# Side-chain edits in a minibinder against phosphoglycolate phosphatase

A protein surface that mixes nonpolar and charged groups poses a problem of placement. A binder has to cover the nonpolar patches while leaving each nearby charge with either a partner or access to water. The largely helical site considered here, on phosphoglycolate phosphatase from Acidaminococcaceae, is such a surface, with alanine, leucine, isoleucine and aromatic side chains lying among lysine, arginine and glutamate.

Target sequence: MKYLFWDIDGTLLLTQRAGIDALKESMRIRYGKNDFEFSHSLAGRTDSFIIKNAITEIKGKCTASDAAGLLITYNKILPQFLATHKGSLLPNVNETLDFLSTKKDYCSALLTGNCSRAAYEKVSYYGVQKYFNYQLSTFGEISEDRKILAQAALQKLYVQNPEINSNDIYIIGDTPHDIMCANSIGVKCLIVTAGSSYTEAQLNEYKPWKIISCLPRNPQIFLDLLEE

Starting sequence of the 80-residue minibinder: SNHINLSIKGKMKFLEELAEDMKEKFEFRKLVDEKFQEIKEKYPDDEKAQEKILNEMIDVADDMSVTNEPARKKIEKRAN

Predicted structure:
């Protein structure tokens, strides 16, 4: 059995800023902050990290109640932003996930910085929600730190499959954070650059297992790549 | 909002069990602890305020458990 842990933003899909704009609007609704400007790149960050930093910037600290309040607002308004922005799946994502779903020795799950509701809304809006094992999936509520997300995913997987070999575990992503997560738990990171905000040169510095420009149009080529 | 027809005690039991089921989601356990302390310290005799707080926490729980509805329903039944 091979296990593929997919990141969402920049790997499966691009929302064309629906997430960022929904979060800005949430800051306006909750705190009266018009057009809030985030002080960091958000790519590869967890929702927990982003929300805690934003609230801390305006309040000096962030309680669990502050974070929960902003998340509830964000989750409620996100669907309308997904509907109004011209986002899409990245090339060949649907075809690859569908092909993998026909293979008994492959399992797809999510490993994402998105919190559970936002992750589910995004994959559902673009029609790929049916391809993932949600019990094995890991979401951004676990930690600000993606390495802790990756550790939690691996722990759940070993409980379910104690005989799993780390060479049969893949993190599929698009950022240095995905690579650092995979390396920290000793699993393979496959980088797909088609939706990445990072250059191949930047990504190669973190020593991924492999980098490809795009998921292959013929999904058998993707499976053959994983078997190398 | 929520559709749970539970007493205040039942809602607290539901949230405690759900927090244990989602123990890897550290922000939720933290939220439950904070809000239970708030109820105890600020609203020990105000059942309307207690129920409002508990219902808001159930809304958060619904978002965090959107991908695990069978487990949520099982815990809800035990809290009844």
């Amino acid at each position: 059995m091979k296990y593929l842990f997919w990141d969402i933003d920049g790997t499966l899909l691009l929302t064309q800023r629906a997430g960022i704009d929904a979060l800005k609007e949430s800051m306006r609704i909750r705190y009266g902050k018009n057009d809030f400007e985030f002080s960091h790149s958000l790519a590869g960050r967890t929702d927990s990290f982003i929300i805690k930093n934003a609230i801390t910037e305006i309040k000096g600290k962030c309680t669990a109640s502050d974070a929960a309040g902003l998340l509830i607002t964000y989750n409620k308004i996100l669907p309308q932003f997904l509907a109004t922005h011209k986002g899409s799946l990245l090339p060949n994502v649907n075809e690859t996930l569908d092909f993998l779903s026909t293979k008994k020795d492959y399992c797809s799950a999510l490993l994402t910085g998105n919190c559970s509701r936002a992750a589910y809304e995004k994959v559902s809006y673009y029609g790929v929600q049916k391809y993932f094992n949600y019990q094995l999936s890991t979401f951004g509520e676990i930690s600000e730190d993606r390495k802790i997300l990756a550790q939690a995913a691996l722990q759940k997987l070993y409980v379910q499959n104690p005989e799993i070999n780390s060479n049969d575990i893949y993190i599929i992503g698009d950022t240095p954070h995905d690579i650092m997560c995979a390396n920290s738990i000793g699993v393979k990171c496959l980088i797909v650059t088609a939706g990445s905000s990072y250059t191949e040169a930047q990504l190669n510095e973190y020593k991924p297992w492999k980098i490809i420009s795009c998921l292959p149009r013929n999904p058998q080529i993707f499976l053959d790549l994983l078997e190398e | 909002s929520n559709h749970i027809n539970l007493s205040i005690k039942g809602k607290m039991k539901f949230l405690e069990e759900l927090a244990e089921d989602m123990k890897e989601k550290f922000e939720f356990r933290k939220l439950v602890d904070e809000k239970f302390q708030e109820i105890k310290e600020k609203y020990p005799d105000d059942e309307k305020a207690q129920e409002k707080i508990l219902n808001e926490m159930i809304d958060v729980a619904d978002d965090m458990s959107v991908t695990n509805e069978p487990a949520r329903k099982k815990i809800e039944k035990r809290a009844n």

All structures and outcomes are computed rather than measured, with each effect drawn from a comparison of modelled interfaces. Each mutant is built on and compared with the parent, meaning the best design up to that point.

## The loop beside the target's tyrosines

The first mutant changes binder Thr67 to Ser. In the parent, this loop threonine rests against target Tyr120 and Tyr134. The predicted change in binding is a decrease. The mutant has no reliable placement on the target, so the serine's contacts are unknown. Serine keeps the hydroxyl but lacks the methyl group, which suggests that threonine's extra carbon helps to fit the aromatic rings or to shape the loop. Thr67 stays.

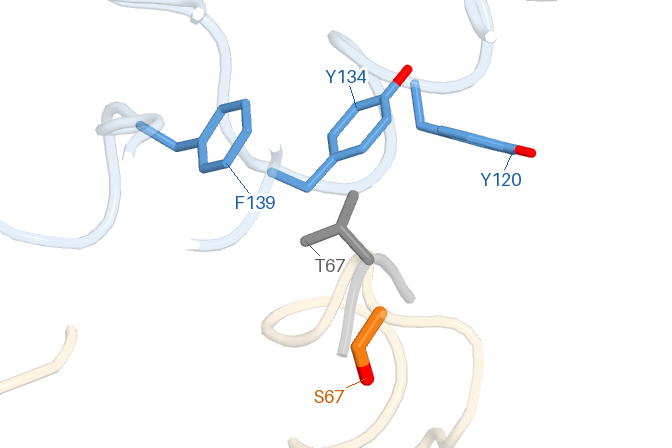
Binder Thr67 to Ser, with the old side chain in gray, the new one in orange, and target Tyr120, Tyr134 and Phe139 in blue. The close-ups each come from a single predicted structure, whose polar contacts are dashed; the text follows the consensus of the predictions, so the two can differ.

## Charged positions on helices 2 and 3

The edit Asp63 to His falls in binder helix 3. The aspartate lies against target Asn75 and Arg117, hydrogen bonding to the former and forming a salt bridge with the latter. Introduced into this binder, histidine is a setback for predicted binding, and it is not kept. The arrangement of the complex becomes uncertain. A plausible reason is that a larger, mostly neutral ring cannot stand in for a compact carboxylate between an amide and a positive charge.

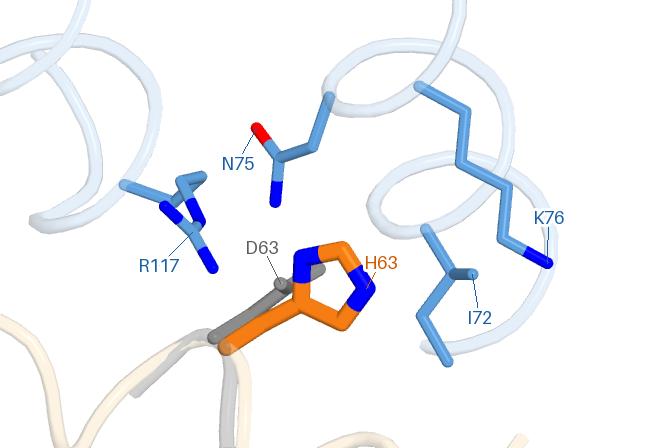
Binder Asp63 to His, shown with target Ile72, Asn75, Lys76 and Arg117.

In binder helix 2, Lys30 to Ala removes a positive charge that sits close to another on target Lys52. With the parent as the baseline, the edit lowers modelled affinity, so Lys30 remains. No dependable binding geometry emerges. The parent's contacts do not explain this result, since relieving a repulsion would ordinarily help.

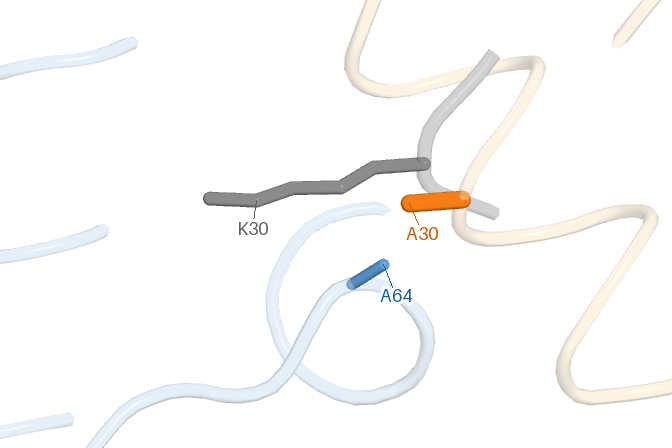
Binder Lys30 to Ala, shown with target Ala64.

Binder Asp63 to Ser puts a small, neutral hydroxyl in place of the carboxylate that engages target Asn75 and Arg117. The computed effect on binding is a large decrease, and the parent stands. This mutant cannot be positioned with confidence either. Serine can form hydrogen bonds, but it probably lacks the reach and charge to serve both partners. Because a smaller residue also loses ground, bulk alone is unlikely to account for the sensitivity of this position.

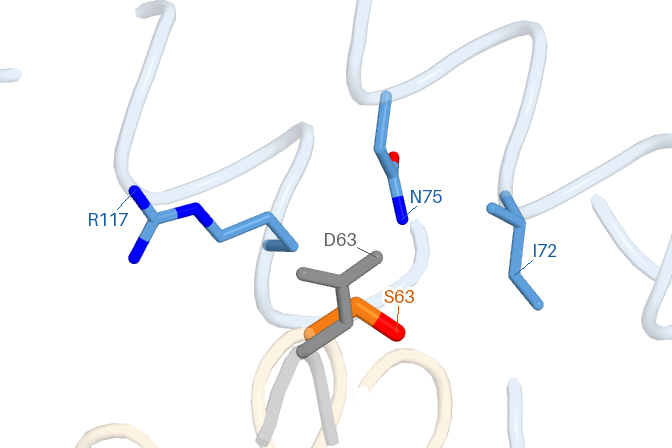
Binder Asp63 to Ser, shown with target Ile72, Asn75 and Arg117.

The next mutant combines Glu27 to Tyr in binder helix 2 with Asp63 to Trp. Glu27 forms a salt bridge with target Lys52, while Asp63 holds target Asn75 and Arg117. In this binder, the pair is expected to set binding back, and neither edit is carried forward. The model is too uncertain to assign contacts to either ring. Losing the acidic groups may be responsible, in line with the earlier edits at position 63, but the cost cannot be divided between the two sites.

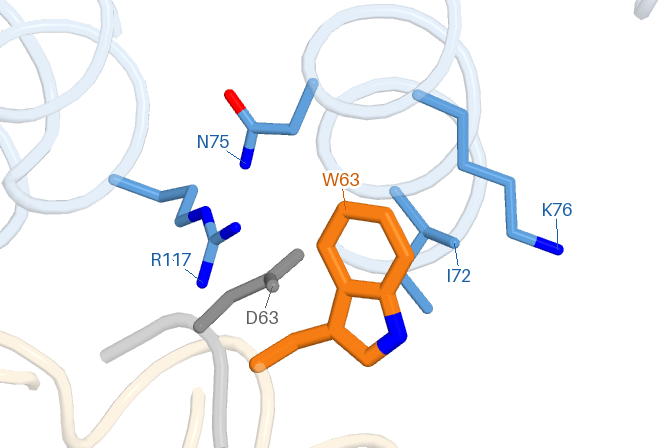
Binder Asp63 to Trp, shown with target Ile72, Asn75, Lys76 and Arg117.

## Helix 2 and the surface around target Glu141

The edit Phe26 to Arg lies at the start of binder helix 2, where the phenyl ring leans on target Ile142. Relative to the parent, it raises predicted affinity by a large margin. The backbones of binder Arg26 and Glu27 now both hydrogen bond to the backbone of target Glu141. Farther away, binder Glu34 gains a hydrogen bond to target Ser65, and binder Thr67 exchanges its contact with target Tyr120 for one with Ser116.

The new bond at position 26 uses the main chain, so the benefit may come from a better seating of the helix end, which a flexible, polar side chain could allow more readily than a rigid ring. This mutant becomes the parent.

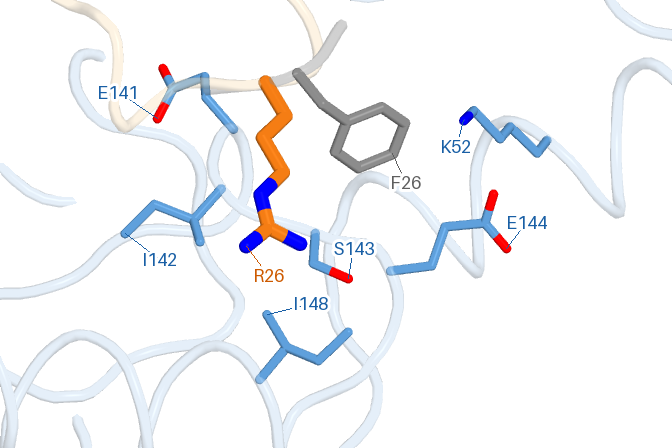
Binder Phe26 to Arg, shown with target Lys52, Glu141, Ile142, Ser143, Glu144 and Ile148.

Glu27 to Ile and Leu31 to Tyr come together in binder helix 2. Glu27 pairs with target Lys52 and meets target Glu141 through both packing and a backbone hydrogen bond, while Leu31 covers target Ala64 and Ala68. The modelled change in binding is an increase. Ile27 still touches Glu141 but gives up the salt bridge and the backbone bond, and Tyr31 retains the alanines while reaching target Ser65.

Elsewhere, binder Lys30 is no longer near target Lys52, binder Lys35 loses its hydrogen bond to Ser65, and binder Asp63 takes over from Val60 against target Ile72. Broader coverage of the alanine-rich target helix may outweigh the lost polar bonds, although neither edit can be credited alone. Both pass into the parent.

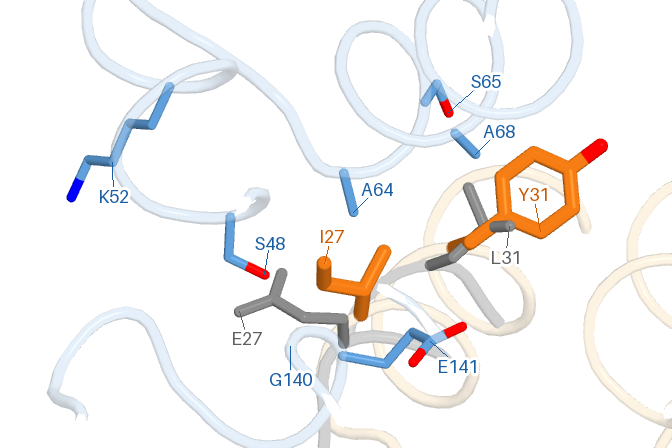
Binder Glu27 to Ile and Leu31 to Tyr, shown with target Ser48, Lys52, Ala64, Ser65, Ala68, Gly140 and Glu141.

Binder Ile27 to Lys replaces the branched, nonpolar side chain lying against target Glu141 with a long, positive one. Placed in this binder, lysine is a major setback for predicted binding, and Ile27 is retained. Lys27 reaches target Glu144 and forms a salt bridge. Binder Val60 also regains target Ile72, and binder Asp63 gains a main-chain bond with target Arg117. However, binder Arg26 loses its backbone bond with Glu141, and binder Glu24 parts from target Lys156. The new ion pair appears to come at the expense of the way the helix end sits.

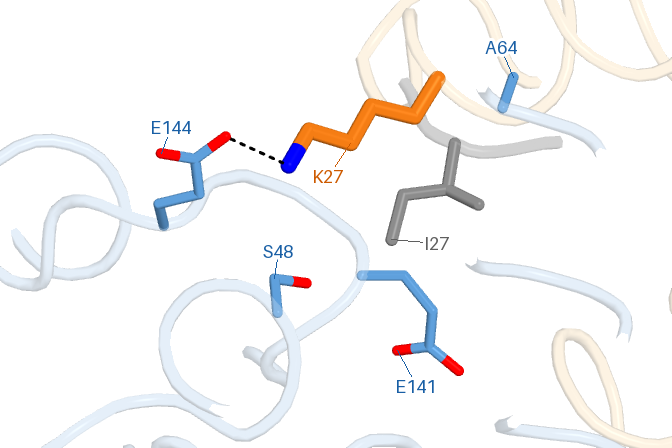
Binder Ile27 to Lys, shown with target Ser48, Ala64, Glu141 and Glu144.

## Helices 3 and 4

Binder Asp63 to Leu is paired with Arg72 to Tyr. In the parent, Asp63 touches target Ile72, Asn75 and Arg117, with a hydrogen bond to Asn75 and both a backbone bond and a salt bridge to Arg117. Binder Arg72, in helix 4, has no persistent contact with the target. Against the parent, the pair sharply lowers computed affinity and is dropped. No trustworthy docking arrangement results. Leucine resembles aspartate in shape but cannot make its side-chain hydrogen bonds, a likely cause given the other edits at this position, though an effect of Tyr72 cannot be excluded.

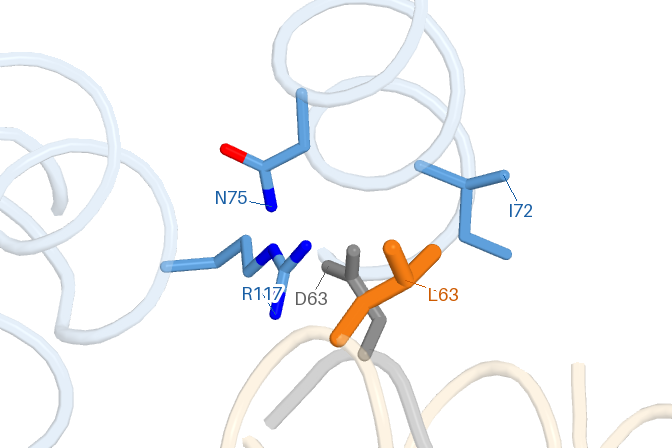
Binder Asp63 to Leu, shown with target Ile72, Asn75 and Arg117.

## The loop leading into helix 2

Binder Lys25 to Asn alters a loop residue that hydrogen bonds to target Ser116 and lies along target Glu141, forming a salt bridge with it. The predicted effect on binding is an increase. Asn25 keeps only the packing against Glu141, but its neighbors gain contacts: binder Arg26 meets target Ile142, and binder Ile27 reaches target Ala67 and Ala68. Binder Tyr31 withdraws from target Ala64 and Ser65, and binder Asp63 no longer packs against target Arg117. The shorter side chain may let the start of helix 2 settle against nonpolar surface, repaying the lost polar bonds. Asn25 joins the parent.

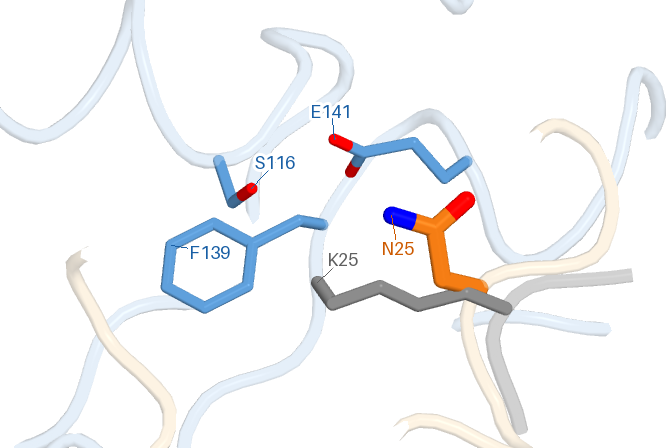
Binder Lys25 to Asn, shown with target Ser116, Phe139 and Glu141.

## The face formed by helices 2 and 3 and the adjoining loop

The next mutant carries Glu34 to Pro in binder helix 2 and Met64 to Ser in helix 3. Glu34 touches target Ala64 and hydrogen bonds to the backbone of Ala64 and Ser65, as well as to the Ser65 side chain. Met64 lies across target Ala68, Leu71 and Ile72, with its backbone bonded to target Ser116.

Together, the edits are a large setback for modelled binding, and neither is kept. The binder adopts a different pose in which neither new residue holds a lasting contact. Proline may distort the helix while removing the carboxylate, and serine is probably too small and polar for the nonpolar patch. Either could account for the loss.

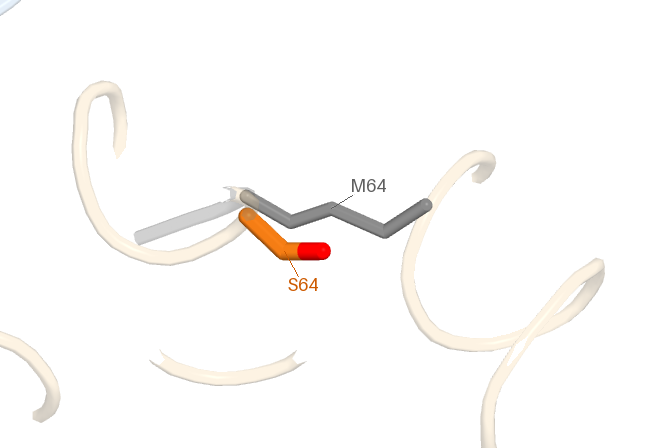
Binder Met64 to Ser, with the old binder laid onto the new pose and no target residue near enough to be drawn.

Binder Asp62 to Val changes a helix 3 residue that engages target Arg117 only through a backbone hydrogen bond. Compared with the parent, the edit keeps predicted affinity near baseline. Val62 makes the same bond, and binder Thr67 picks up a contact with target Ser116. The side chain seems to contribute little to the interface, and the parent is unchanged.

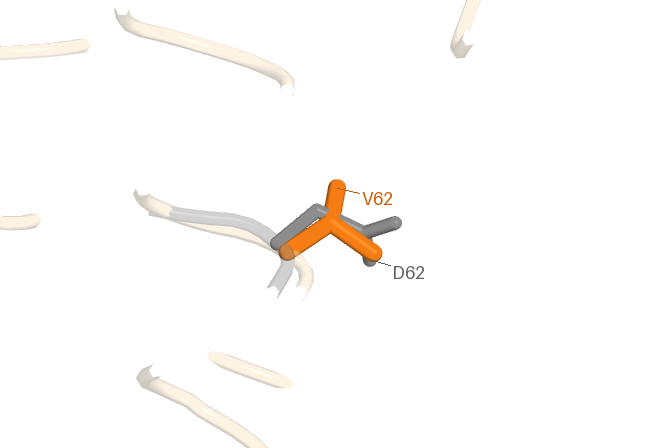
Binder Asp62 to Val, with no target residue close enough to be drawn.

Binder Asp62 to Tyr places an aromatic ring at the same position, whose main chain bonds to target Arg117. The computed change in binding is essentially none, so Asp62 stays. Tyr62 makes no consistent contact with the target. Binder Asp63 trades its backbone bond to Arg117 for a salt bridge, and binder Thr67 again touches target Ser116. These shifts may offset one another, and the tolerance of acidic, branched and aromatic residues suggests a side chain directed away from the target.

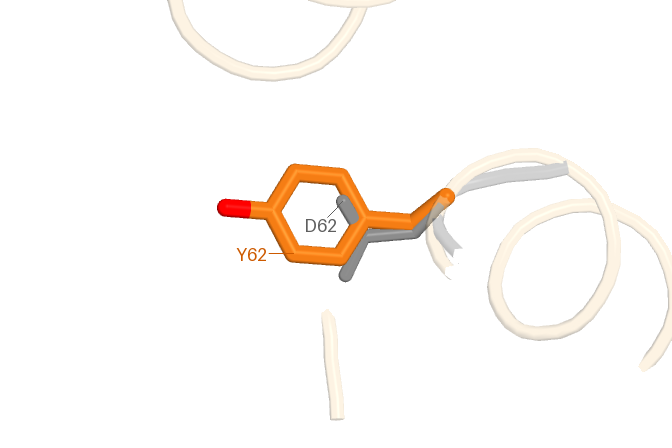
Binder Asp62 to Tyr, with no target residue within drawing range.

Binder Arg26 to Lys exchanges one long, positive side chain for another. The arginine rests on target Ile142 and shares a backbone hydrogen bond with target Glu141. Introduced here, lysine is a roughly neutral change for predicted binding. It reproduces both interactions, which supports the inference that arginine's guanidinium group is not specifically required. The parent keeps Arg26.

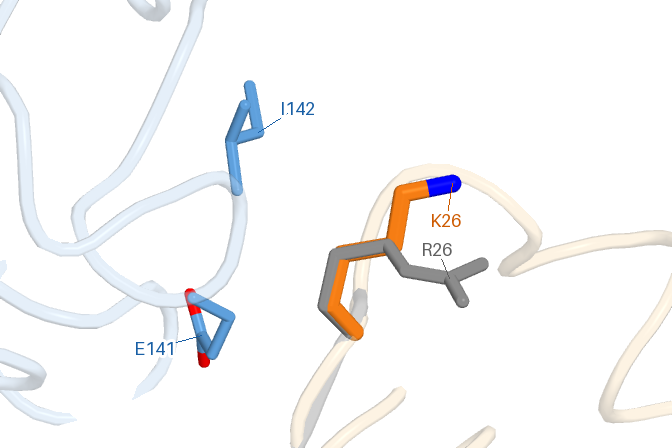
Binder Arg26 to Lys, shown with target Glu141 and Ile142.

Binder Met64 to His replaces the flexible side chain that spans target Ala68, Leu71 and Ile72, at a position whose backbone bonds to target Ser116. With the parent as the reference, the edit greatly lowers expected affinity and is discarded. His64 only grazes target Leu71, Ser116 and Glu141, and binder Val60 loses target Ile72. New contacts from binder Tyr31 to target Ser65 and from binder Asp63 to target Arg117 do not compensate. A rigid, polar ring probably cannot follow this nonpolar surface as methionine does.

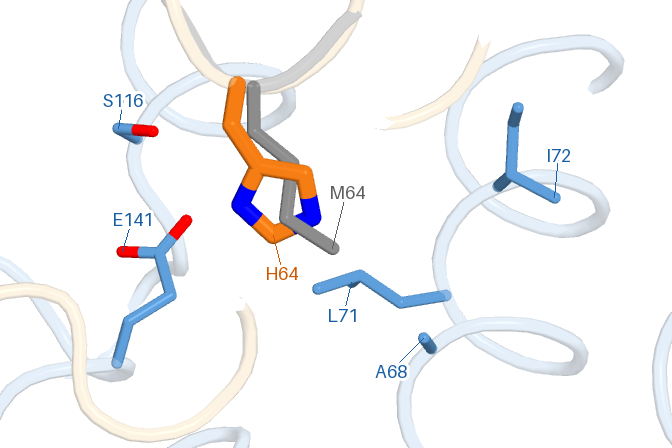
Binder Met64 to His, shown with target Ala68, Leu71, Ile72, Ser116 and Glu141.

In the loop after helix 3, binder Val66 to Asp introduces a charge where valine sits against target Arg117 and Tyr120. The predicted change in binding is a decrease, and Val66 is kept. Asp66 still touches Tyr120, and both it and binder Asp63 form salt bridges with Arg117. Meanwhile, the backbone bonds from binder Asp62 to Arg117 and from binder Met64 to target Ser116 disappear. The ion pairs apparently fail to repay these losses and the cost of partly removing a carboxylate from water.

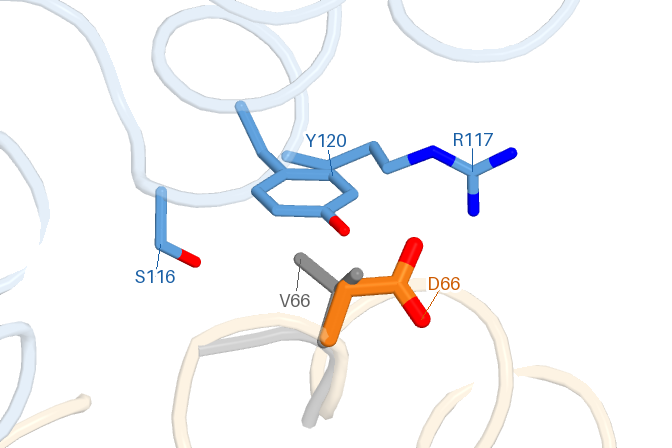
Binder Val66 to Asp, shown with target Ser116, Arg117 and Tyr120.

## The interface as a whole

The best design of the series carries Lys25 to Asn, Phe26 to Arg, Glu27 to Ile and Leu31 to Tyr. Its predicted binding is far better than that of the starting design, and its interface is modelled with confidence.

Final sequence: SNHINLSIKGKMKFLEELAEDMKENRIFRKYVDEKFQEIKEKYPDDEKAQEKILNEMIDVADDMSVTNEPARKKIEKRAN

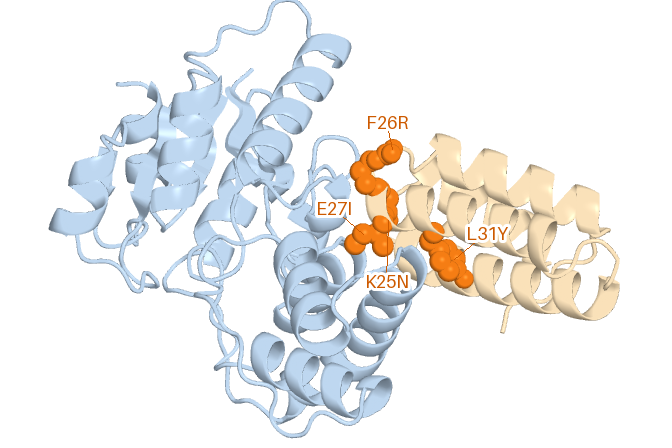
The whole final complex, with the target in pale blue, the binder in pale orange, and the side chains that differ from the start as orange spheres.

Around target Glu141 and Ile142, the predictions favor a binder that brings the backbone at the start of helix 2 within hydrogen-bonding distance. They prefer the shorter, neutral asparagine to lysine at binder position 25, and a long, flexible arginine or lysine at 26. Nonpolar isoleucine at 27 and tyrosine at 31, favored as a pair, cover the surface around target Ala68. Binder Glu34 supplies hydrogen bonds at target Ala64 and Ser65, although its contribution is not isolated.

On helix 3 and the following loop, the predictions favor aspartate at binder position 63, beside target Asn75 and Arg117, and a flexible, nonpolar methionine at 64, against target Ala68, Leu71 and Ile72. The branched binder residues Val66 and Thr67 suit the target's aromatic patch. Position 62 tolerates varied side chains, while lysine is preferred to alanine at 30 for reasons the contacts do not reveal.

The predictions disfavor replacing binder Asp63, putting polar residues at 64, or trimming Thr67. They also disfavor lysine at 27 and aspartate at 66, where an added salt bridge comes with the loss of backbone hydrogen bonds to the target.